User: How can a nanobody grip a site where acidic loops lie beside exposed hydrophobic side chains? The target is a Rieske domain-containing protein from Cytophagales.

Target sequence: MITRKNNFSGSTLRASNLKFGLLGYIVFAFLLSCSNELFDSPIPEAVFQDIVINVSNPEYNNLNTLGYVYIGGSAGVRGIILYKVNTTTYRAFERNCSYQPNDACATVDVHVSTLFMQDSCCGSTFSWEGNPTGGVAWRPLRQYQTFLNGTMLTITDEVLN

Starting nanobody: QVQLVESGGGLVQAGGSLRLSCAASGSISSDYSMGWYRQAPGKQRELVATIRSNGLIFYADSVKGRFTISRDNAKNTVYLQMNSLKPEDTAVYYCRHKPPGSREKDAYWGQGTQVTVSS

Computed backbone of the complex, before any changes:
Amino acid sequence: MITRKNNFSGSTLRASNLKFGLLGYIVFAFLLSCSNELFDSPIPEAVFQDIVINVSNPEYNNLNTLGYVYIGGSAGVRGIILYKVNTTTYRAFERNCSYQPNDACATVDVHVSTLFMQDSCCGSTFSWEGNPTGGVAWRPLRQYQTFLNGTMLTITDEVLN
Amino acid sequence: QVQLVESGGGLVQAGGSLRLSCAASGSISSDYSMGWYRQAPGKQRELVATIRSNGLIFYADSVKGRFTISRDNAKNTVYLQMNSLKPEDTAVYYCRHKPPGSREKDAYWGQGTQVTVSS
Repeated sequence: MITRKNNFSGSTLRASNLKFGLLGYIVFAFLLSCSNELFDSPIPEAVFQDIVINVSNPEYNNLNTLGYVYIGGSAGVRGIILYKVNTTTYRAFERNCSYQPNDACATVDVHVSTLFMQDSCCGSTFSWEGNPTGGVAWRPLRQYQTFLNGTMLTITDEVLN
Repeated sequence: QVQLVESGGGLVQAGGSLRLSCAASGSISSDYSMGWYRQAPGKQRELVATIRSNGLIFYADSVKGRFTISRDNAKNTVYLQMNSLKPEDTAVYYCRHKPPGSREKDAYWGQGTQVTVSS
């Protein structure tokens, strides 16, 4: 009395074809969903007046010792990390994390090692190029335009990326 | 009200040069930024170069050493000299004016000029 008898193959094959089609649709739809998009809010627009600093001022000496300083006040959305790449090149990073940027804790800090930036809230890490290197973030940190004239650095609210 | 008119785009062979012009009409504040953005098909618009009223100049890393931005205050015109052009420079180039500290929605844009670099 064996399932090998034609009852199993005849009826089961037709039901299997119908169920297989339904399962194939579900699997195919699931794969398309996984490949299409991530949902997250944009980093809020920052509007601020030009920030002009003298990088040789003792207040900013950490640019030469640690490689970075924090720029507070009305700078950016949640503040700015200013990084010295070399004597002619600086990068200004928005501290609002690129992952779920509306969360109250979505603020980036320089790791104590000084080798990368981190949002301790979501665990994402970012290189000194601003690119995500670990954790949940997939978008780079926002960078603002900088101008250097002699020792006078200007940070503007123009976004590079 | 400011209006921006770009010109100078076209088709050029790789390694060639083009000069873009952006003529501004209307009253431009003494503390303003003029610049060039570009958008290739299927890509986001990106900053290329800016020049401020006080002469400060910025270049994107991808164009440093190849592109030169300048301005002629008498003609109220900003130029982009593009040398050593690559196929990757193919895009619509937009002139933009935004007063510092204003919002993006308050920026003025030209209609754009096509630059095509053939390999």

Advisor: It has to cover the nonpolar surface while compensating any charges it takes out of water. The structures and binding outcomes discussed here are computed predictions, not measurements. Residues are numbered sequentially along each chain, without an antibody scheme. Each design is compared with the baseline, the best so far.

User: Would F58→W be preferred over the starting nanobody for engaging the target?

Advisor: Yes, it is predicted to bind far better and becomes the baseline. In CDR2, both rings rest against target Q145, F147 and L160. The larger indole probably covers this patch more fully.

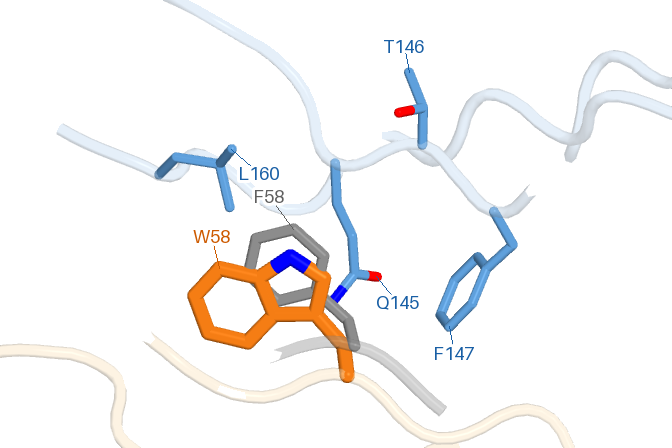
F58→W by target Q145, F147 and L160, with the old side chain gray, the new one orange and target residues blue. Only one of the repeated predictions is pictured each time, with dashes for its possible hydrogen bonds; the text counts only contacts that most of the models share.

User: Is T50→I/R96→K/R103→K predicted to bind more strongly?

Advisor: No, far more weakly in the prediction, so the baseline stays. In CDR2, T50 trades its hydrogen bond to target Q145 for isoleucine contact with target E158. In CDR3, K96 keeps the salt bridge to E158, while K103 touches target E45 and V47 but loses arginine's bridge to E45. The lost polar contacts may matter, though no mutation is isolated.

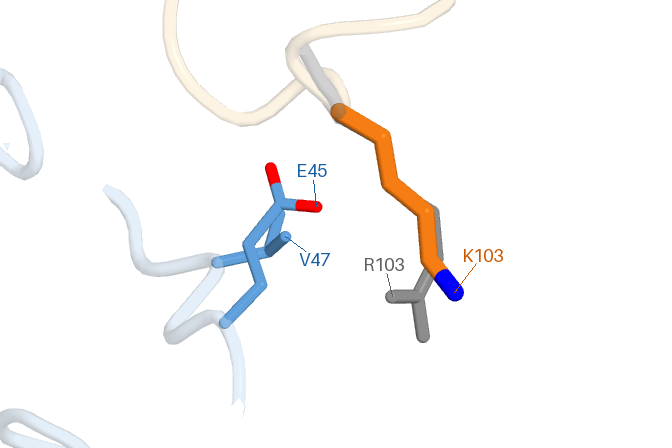
R103→K beside target E45 and V47.

User: Comment on whether R52→N/W58→N/S102→L favors or disfavors binding.

Advisor: It strongly disfavors predicted binding and is dropped. In the baseline, CDR2's R52 pairs with target D50 and leans on F147, binder W58 covers the hydrophobic patch, and CDR3's S102 grazes target V47 and D157. The variant has no reliable placement, plausibly because a charge and a large ring disappear together.

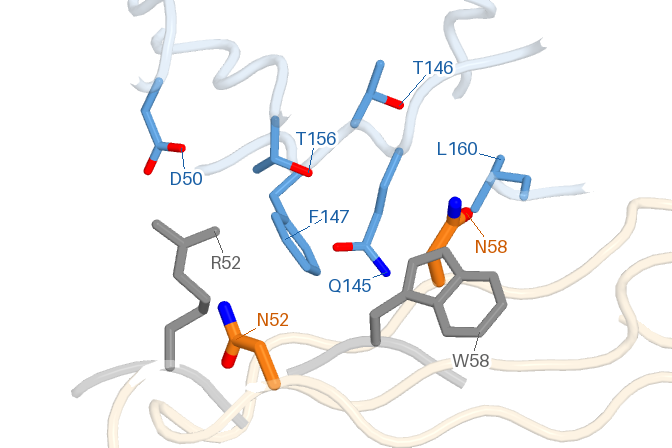
W58→N and R52→N near target D50, Q145, F147 and L160.

User: Might R52→L/P100→S/R103→N be expected to bind more poorly?

Advisor: Yes, much poorer binding is expected, and the baseline stands. The replaced arginines form salt bridges with target D50 and E45, whereas CDR3's P100 only brushes D50. Losing two positive charges may be costly at an acidic site, but the new pose is too uncertain to interpret.

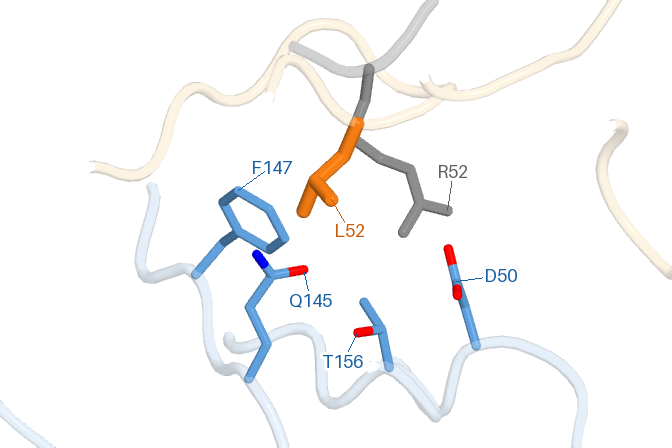
R52→L laid onto the baseline pose, near target D50 and F147.

User: Would R52→T/L56→K/I57→L be preferred over the baseline?

Advisor: No, the baseline is predicted to bind far better. These CDR2 mutations remove the arginine paired with target D50, put a charge where L56 meets target F147, and alter I57, which hardly reaches that ring. With no dependable pose, the new contacts are unknown.

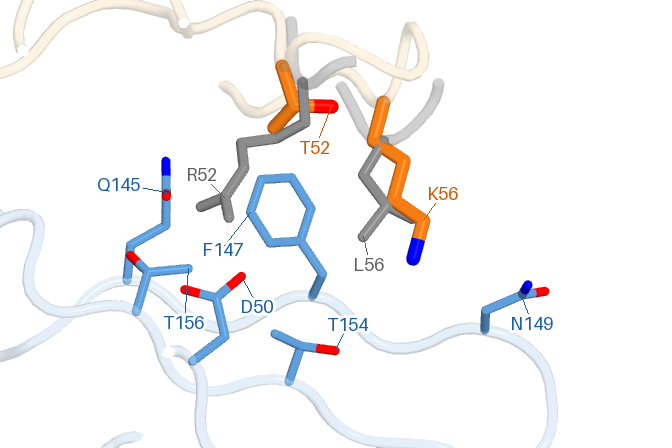
L56→K and R52→T near target D50, F147 and T154.

User: Is R103→I predicted to bind more strongly?

Advisor: No, the modelled binding is weaker, so arginine stays. Isoleucine lies against target E45 and V47 but cannot keep the salt bridge to E45. The binder's E104 now sits near E45 too, suggesting repulsion between the acids.

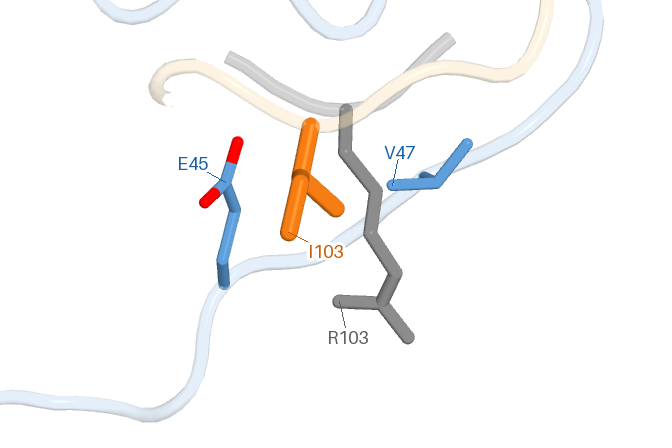
R103→I beside target E45 and V47.

User: Does K98→R favor or disfavor binding?

Advisor: It does neither in the prediction and is not kept. This CDR3 lysine pairs with target D157, and arginine reaches both D157 and E158. The additional salt bridge brings no evident gain.

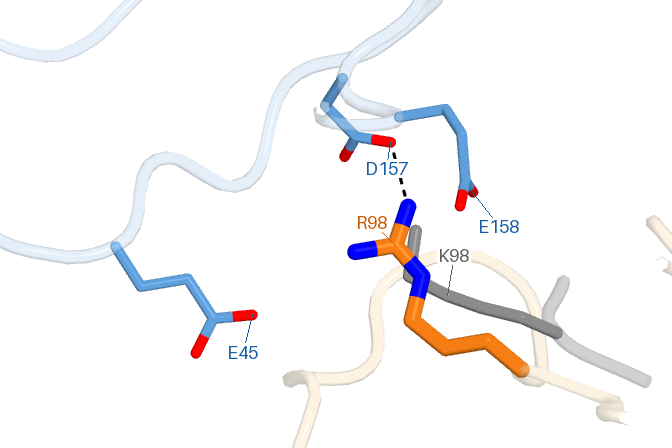
K98→R near target E45, D157 and E158.

User: Might I57→W be expected to bind more poorly?

Advisor: Yes, poorer binding is expected, so isoleucine remains. Either side chain only skims target F147, and the contacts do not explain the loss.

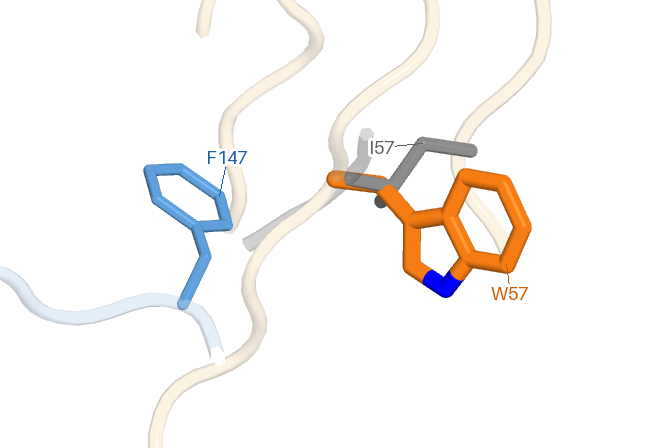
I57→W near target F147.

User: Would S102→K be preferred over the baseline?

Advisor: No, neither is predicted to bind better, and serine stays. It has glancing contact with target V47 and D157, and lysine only with V47. The added charge finds no acidic partner, which may be why little changes.

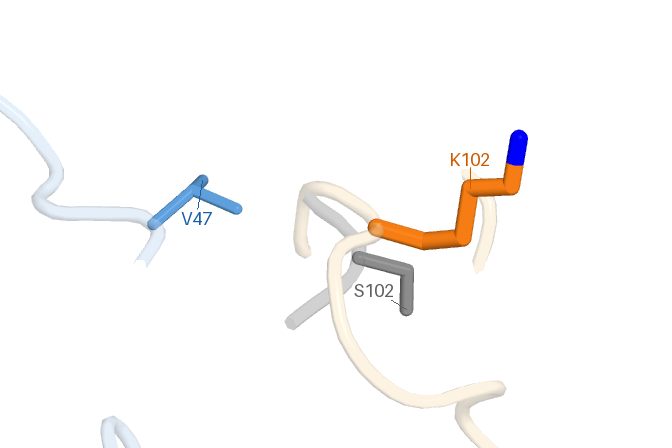
S102→K near target V47.

User: Is R52→L/I57→W/G101→F predicted to bind more strongly?

Advisor: No, it is predicted to bind far more weakly and is discarded. Target D50 loses its arginine partner, and bulky rings replace I57 and CDR3's G101, which lightly contacts target V47, F48 and D157. I57→W is already unfavorable alone, but no trustworthy pose emerges to show what each mutation does here.

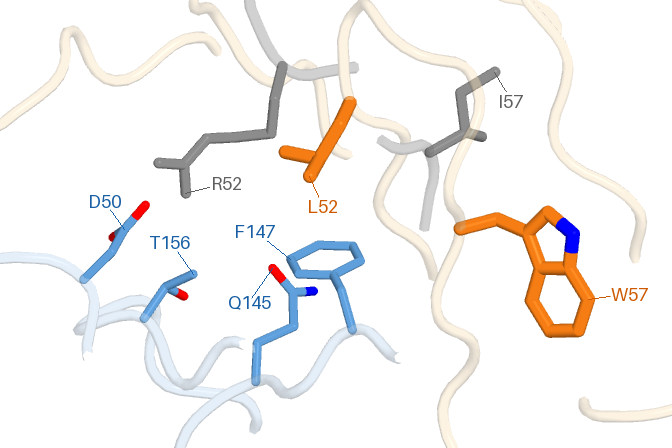
R52→L and I57→W near target D50 and F147.

User: Comment on how R52→H/K98→Y/G101→I affects binding.

Advisor: It heavily disfavors computed binding, leaving the baseline unchanged. Tyrosine and a mostly neutral histidine replace the partners of target D157 and D50, while isoleucine may restrict the loop at the former glycine. These are only possible causes, since the variant cannot be placed with confidence.

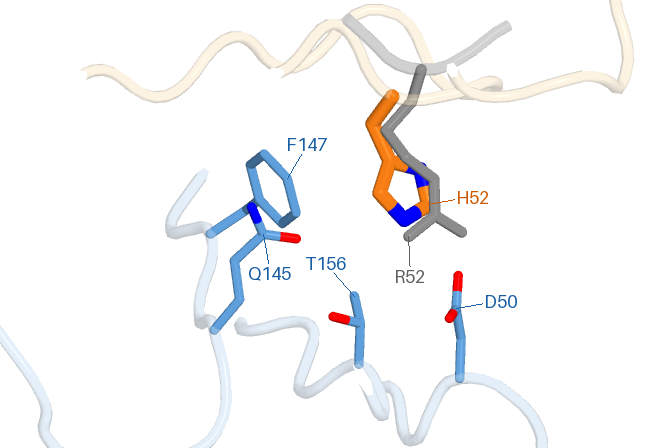
R52→H laid onto the baseline pose, near target D50 and F147.

User: Might K98→R/P100→L/K105→R be expected to bind more poorly?

Advisor: No, it is expected to bind far better, and all three CDR3 mutations join W58 in the baseline. R98 bridges target D157 and E158, where lysine reaches only D157. L100 gives up proline's faint contact with target D50. K105 has no stable partner, but R105 lies against target E45, forming a salt bridge and a backbone hydrogen bond.

Elsewhere, binder R103 loses its bridge to E45, binder S33 gains a hydrogen bond to E158, and binder R52 meets target T156. K98→R alone is neutral, so the gain presumably needs at least one of the other mutations. R105 is a plausible contributor, but it is not isolated.

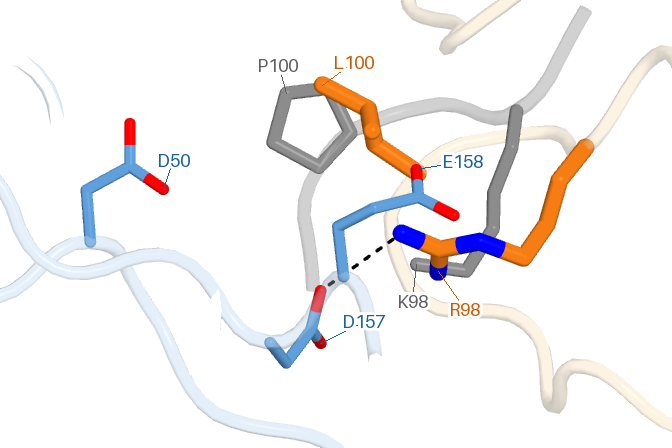
K98→R and P100→L near target D50, D157 and E158.

User: Would A107→D be preferred over this baseline?

Advisor: Yes, it is predicted to bind better and is carried forward. This CDR3 alanine has no lasting target contact, and aspartate brings a like charge near target E45, which does not explain a gain.

The benefit may come from a shift across the interface. Framework Y37 now hydrogen bonds to the backbone of target V159, framework L47 bonds backbone to backbone with target L160, and binder T50 meets target E158. Meanwhile, binder R52 loses contact with target F147 and T156, and binder R103 with E45.

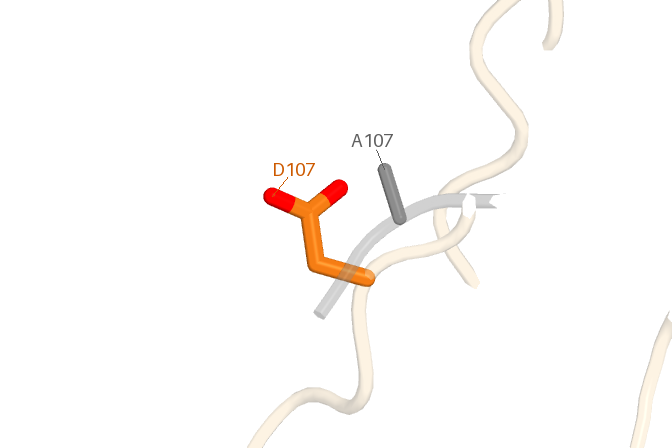
A107→D, with no target residue close enough to be drawn.

User: Is W58→Y predicted to bind more strongly?

Advisor: No, weaker binding is predicted, so tryptophan stays. Tyrosine still covers target Q145, F147 and L160 but lacks the hydrogen bond that W58 makes in this baseline to the backbone of target T146. Binder R105 also loses its contacts with target V47 and D157. Both the indole's size and its hydrogen bonding may count.

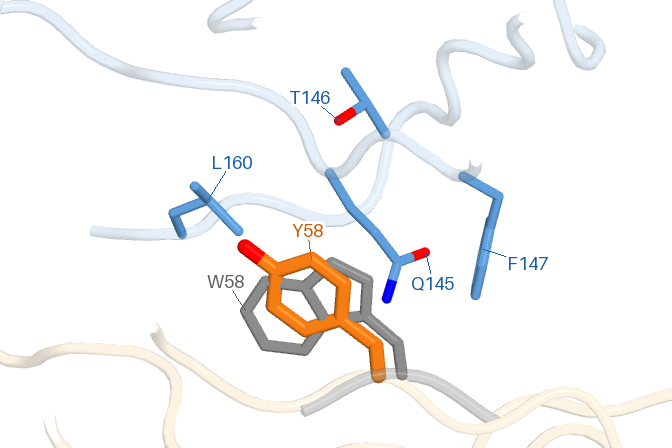
W58→Y by target Q145, T146, F147 and L160.

User: Does L56→R favor or disfavor binding?

Advisor: Neither, by the prediction, and leucine is retained. Both residues rest on target F147, so arginine's long side chain can probably stand in for leucine's surface.

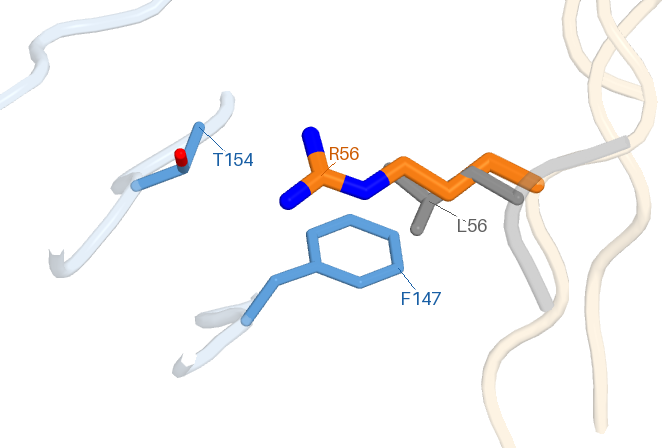
L56→R near target F147 and T154.

User: Might I57→L/R96→K/S102→A be expected to bind more poorly?

Advisor: No, similar binding is expected, and the baseline holds. L57 remains marginal to target F147, K96 preserves the bridge to target E158, and A102 grazes target V47 as well as serine's neighbor, Q49. Binder R98 gains a hydrogen bond to the backbone of target D157 and binder R105 pairs with target E45, while binder S33 and T50 lose touch with E158. These changes may cancel out.

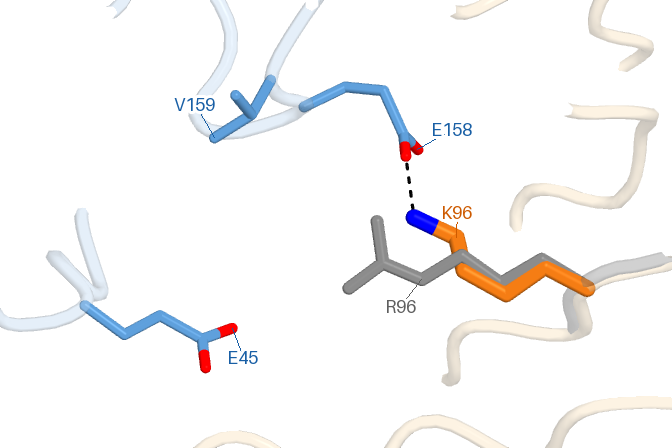
R96→K near target E45, E158 and V159.

User: Would R52→L alone be preferred over the baseline?

Advisor: No, the baseline is predicted to bind far better and is kept. Leucine cannot reproduce arginine's salt bridge to target D50, and the variant has no convincing pose. This single mutation suggests that losing R52 could also account for the earlier combined designs that replace it.

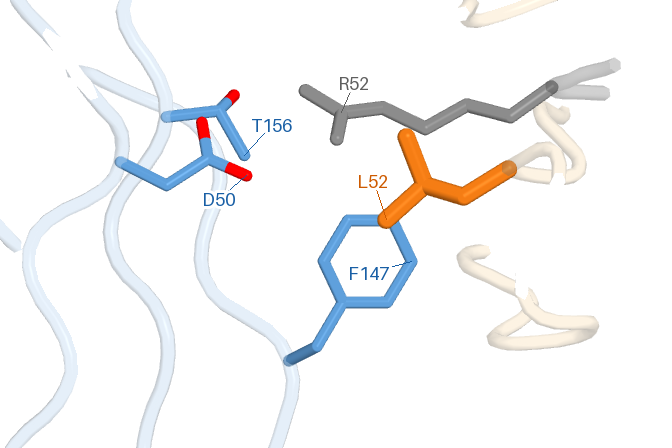
R52→L near target D50, F147 and T156.

User: Which design comes out best overall?

Advisor: The one carrying F58→W/K98→R/P100→L/K105→R/A107→D. It is predicted to bind far better than the start, with a confidently modelled interface.

Final sequence: QVQLVESGGGLVQAGGSLRLSCAASGSISSDYSMGWYRQAPGKQRELVATIRSNGLIWYADSVKGRFTISRDNAKNTVYLQMNSLKPEDTAVYYCRHRPLGSRERDDYWGQGTQVTVSS

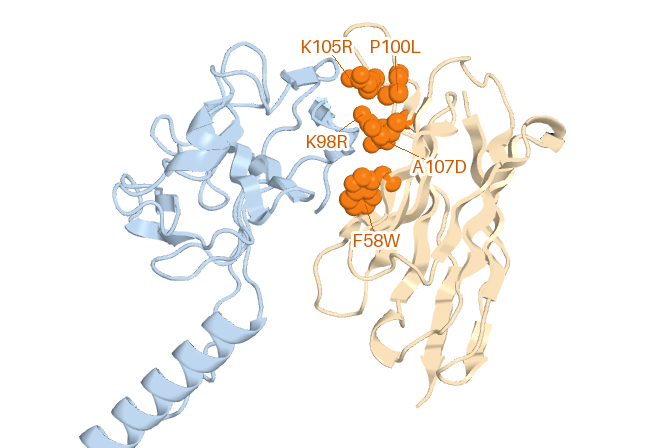
The whole final complex, with the target pale blue, the binder pale orange and side chains that differ from the start as orange spheres.

User: What does this target want from a binder?

Advisor: The predictions favor positive side chains placed directly against its acids, beside a large aromatic ring. The clearest cases are binder R52, paired with target D50, and binder W58, which outperforms phenylalanine and tyrosine over target Q145, F147 and L160.

In CDR3, the favored design sets R96, R98 and R105 against the target's D157 and E158, although lysine appears workable at 96 and 98. Binder S33, Y37, L47 and T50 add hydrogen bonds, and position 56 accepts leucine or arginine against target F147. Placement seems to matter more than net charge, since lysine at 102 adds nothing and aspartate at 107 helps.

The predictions argue against replacing R52, shrinking W58, putting tryptophan at 57, or exchanging R103 for isoleucine while it pairs with target E45.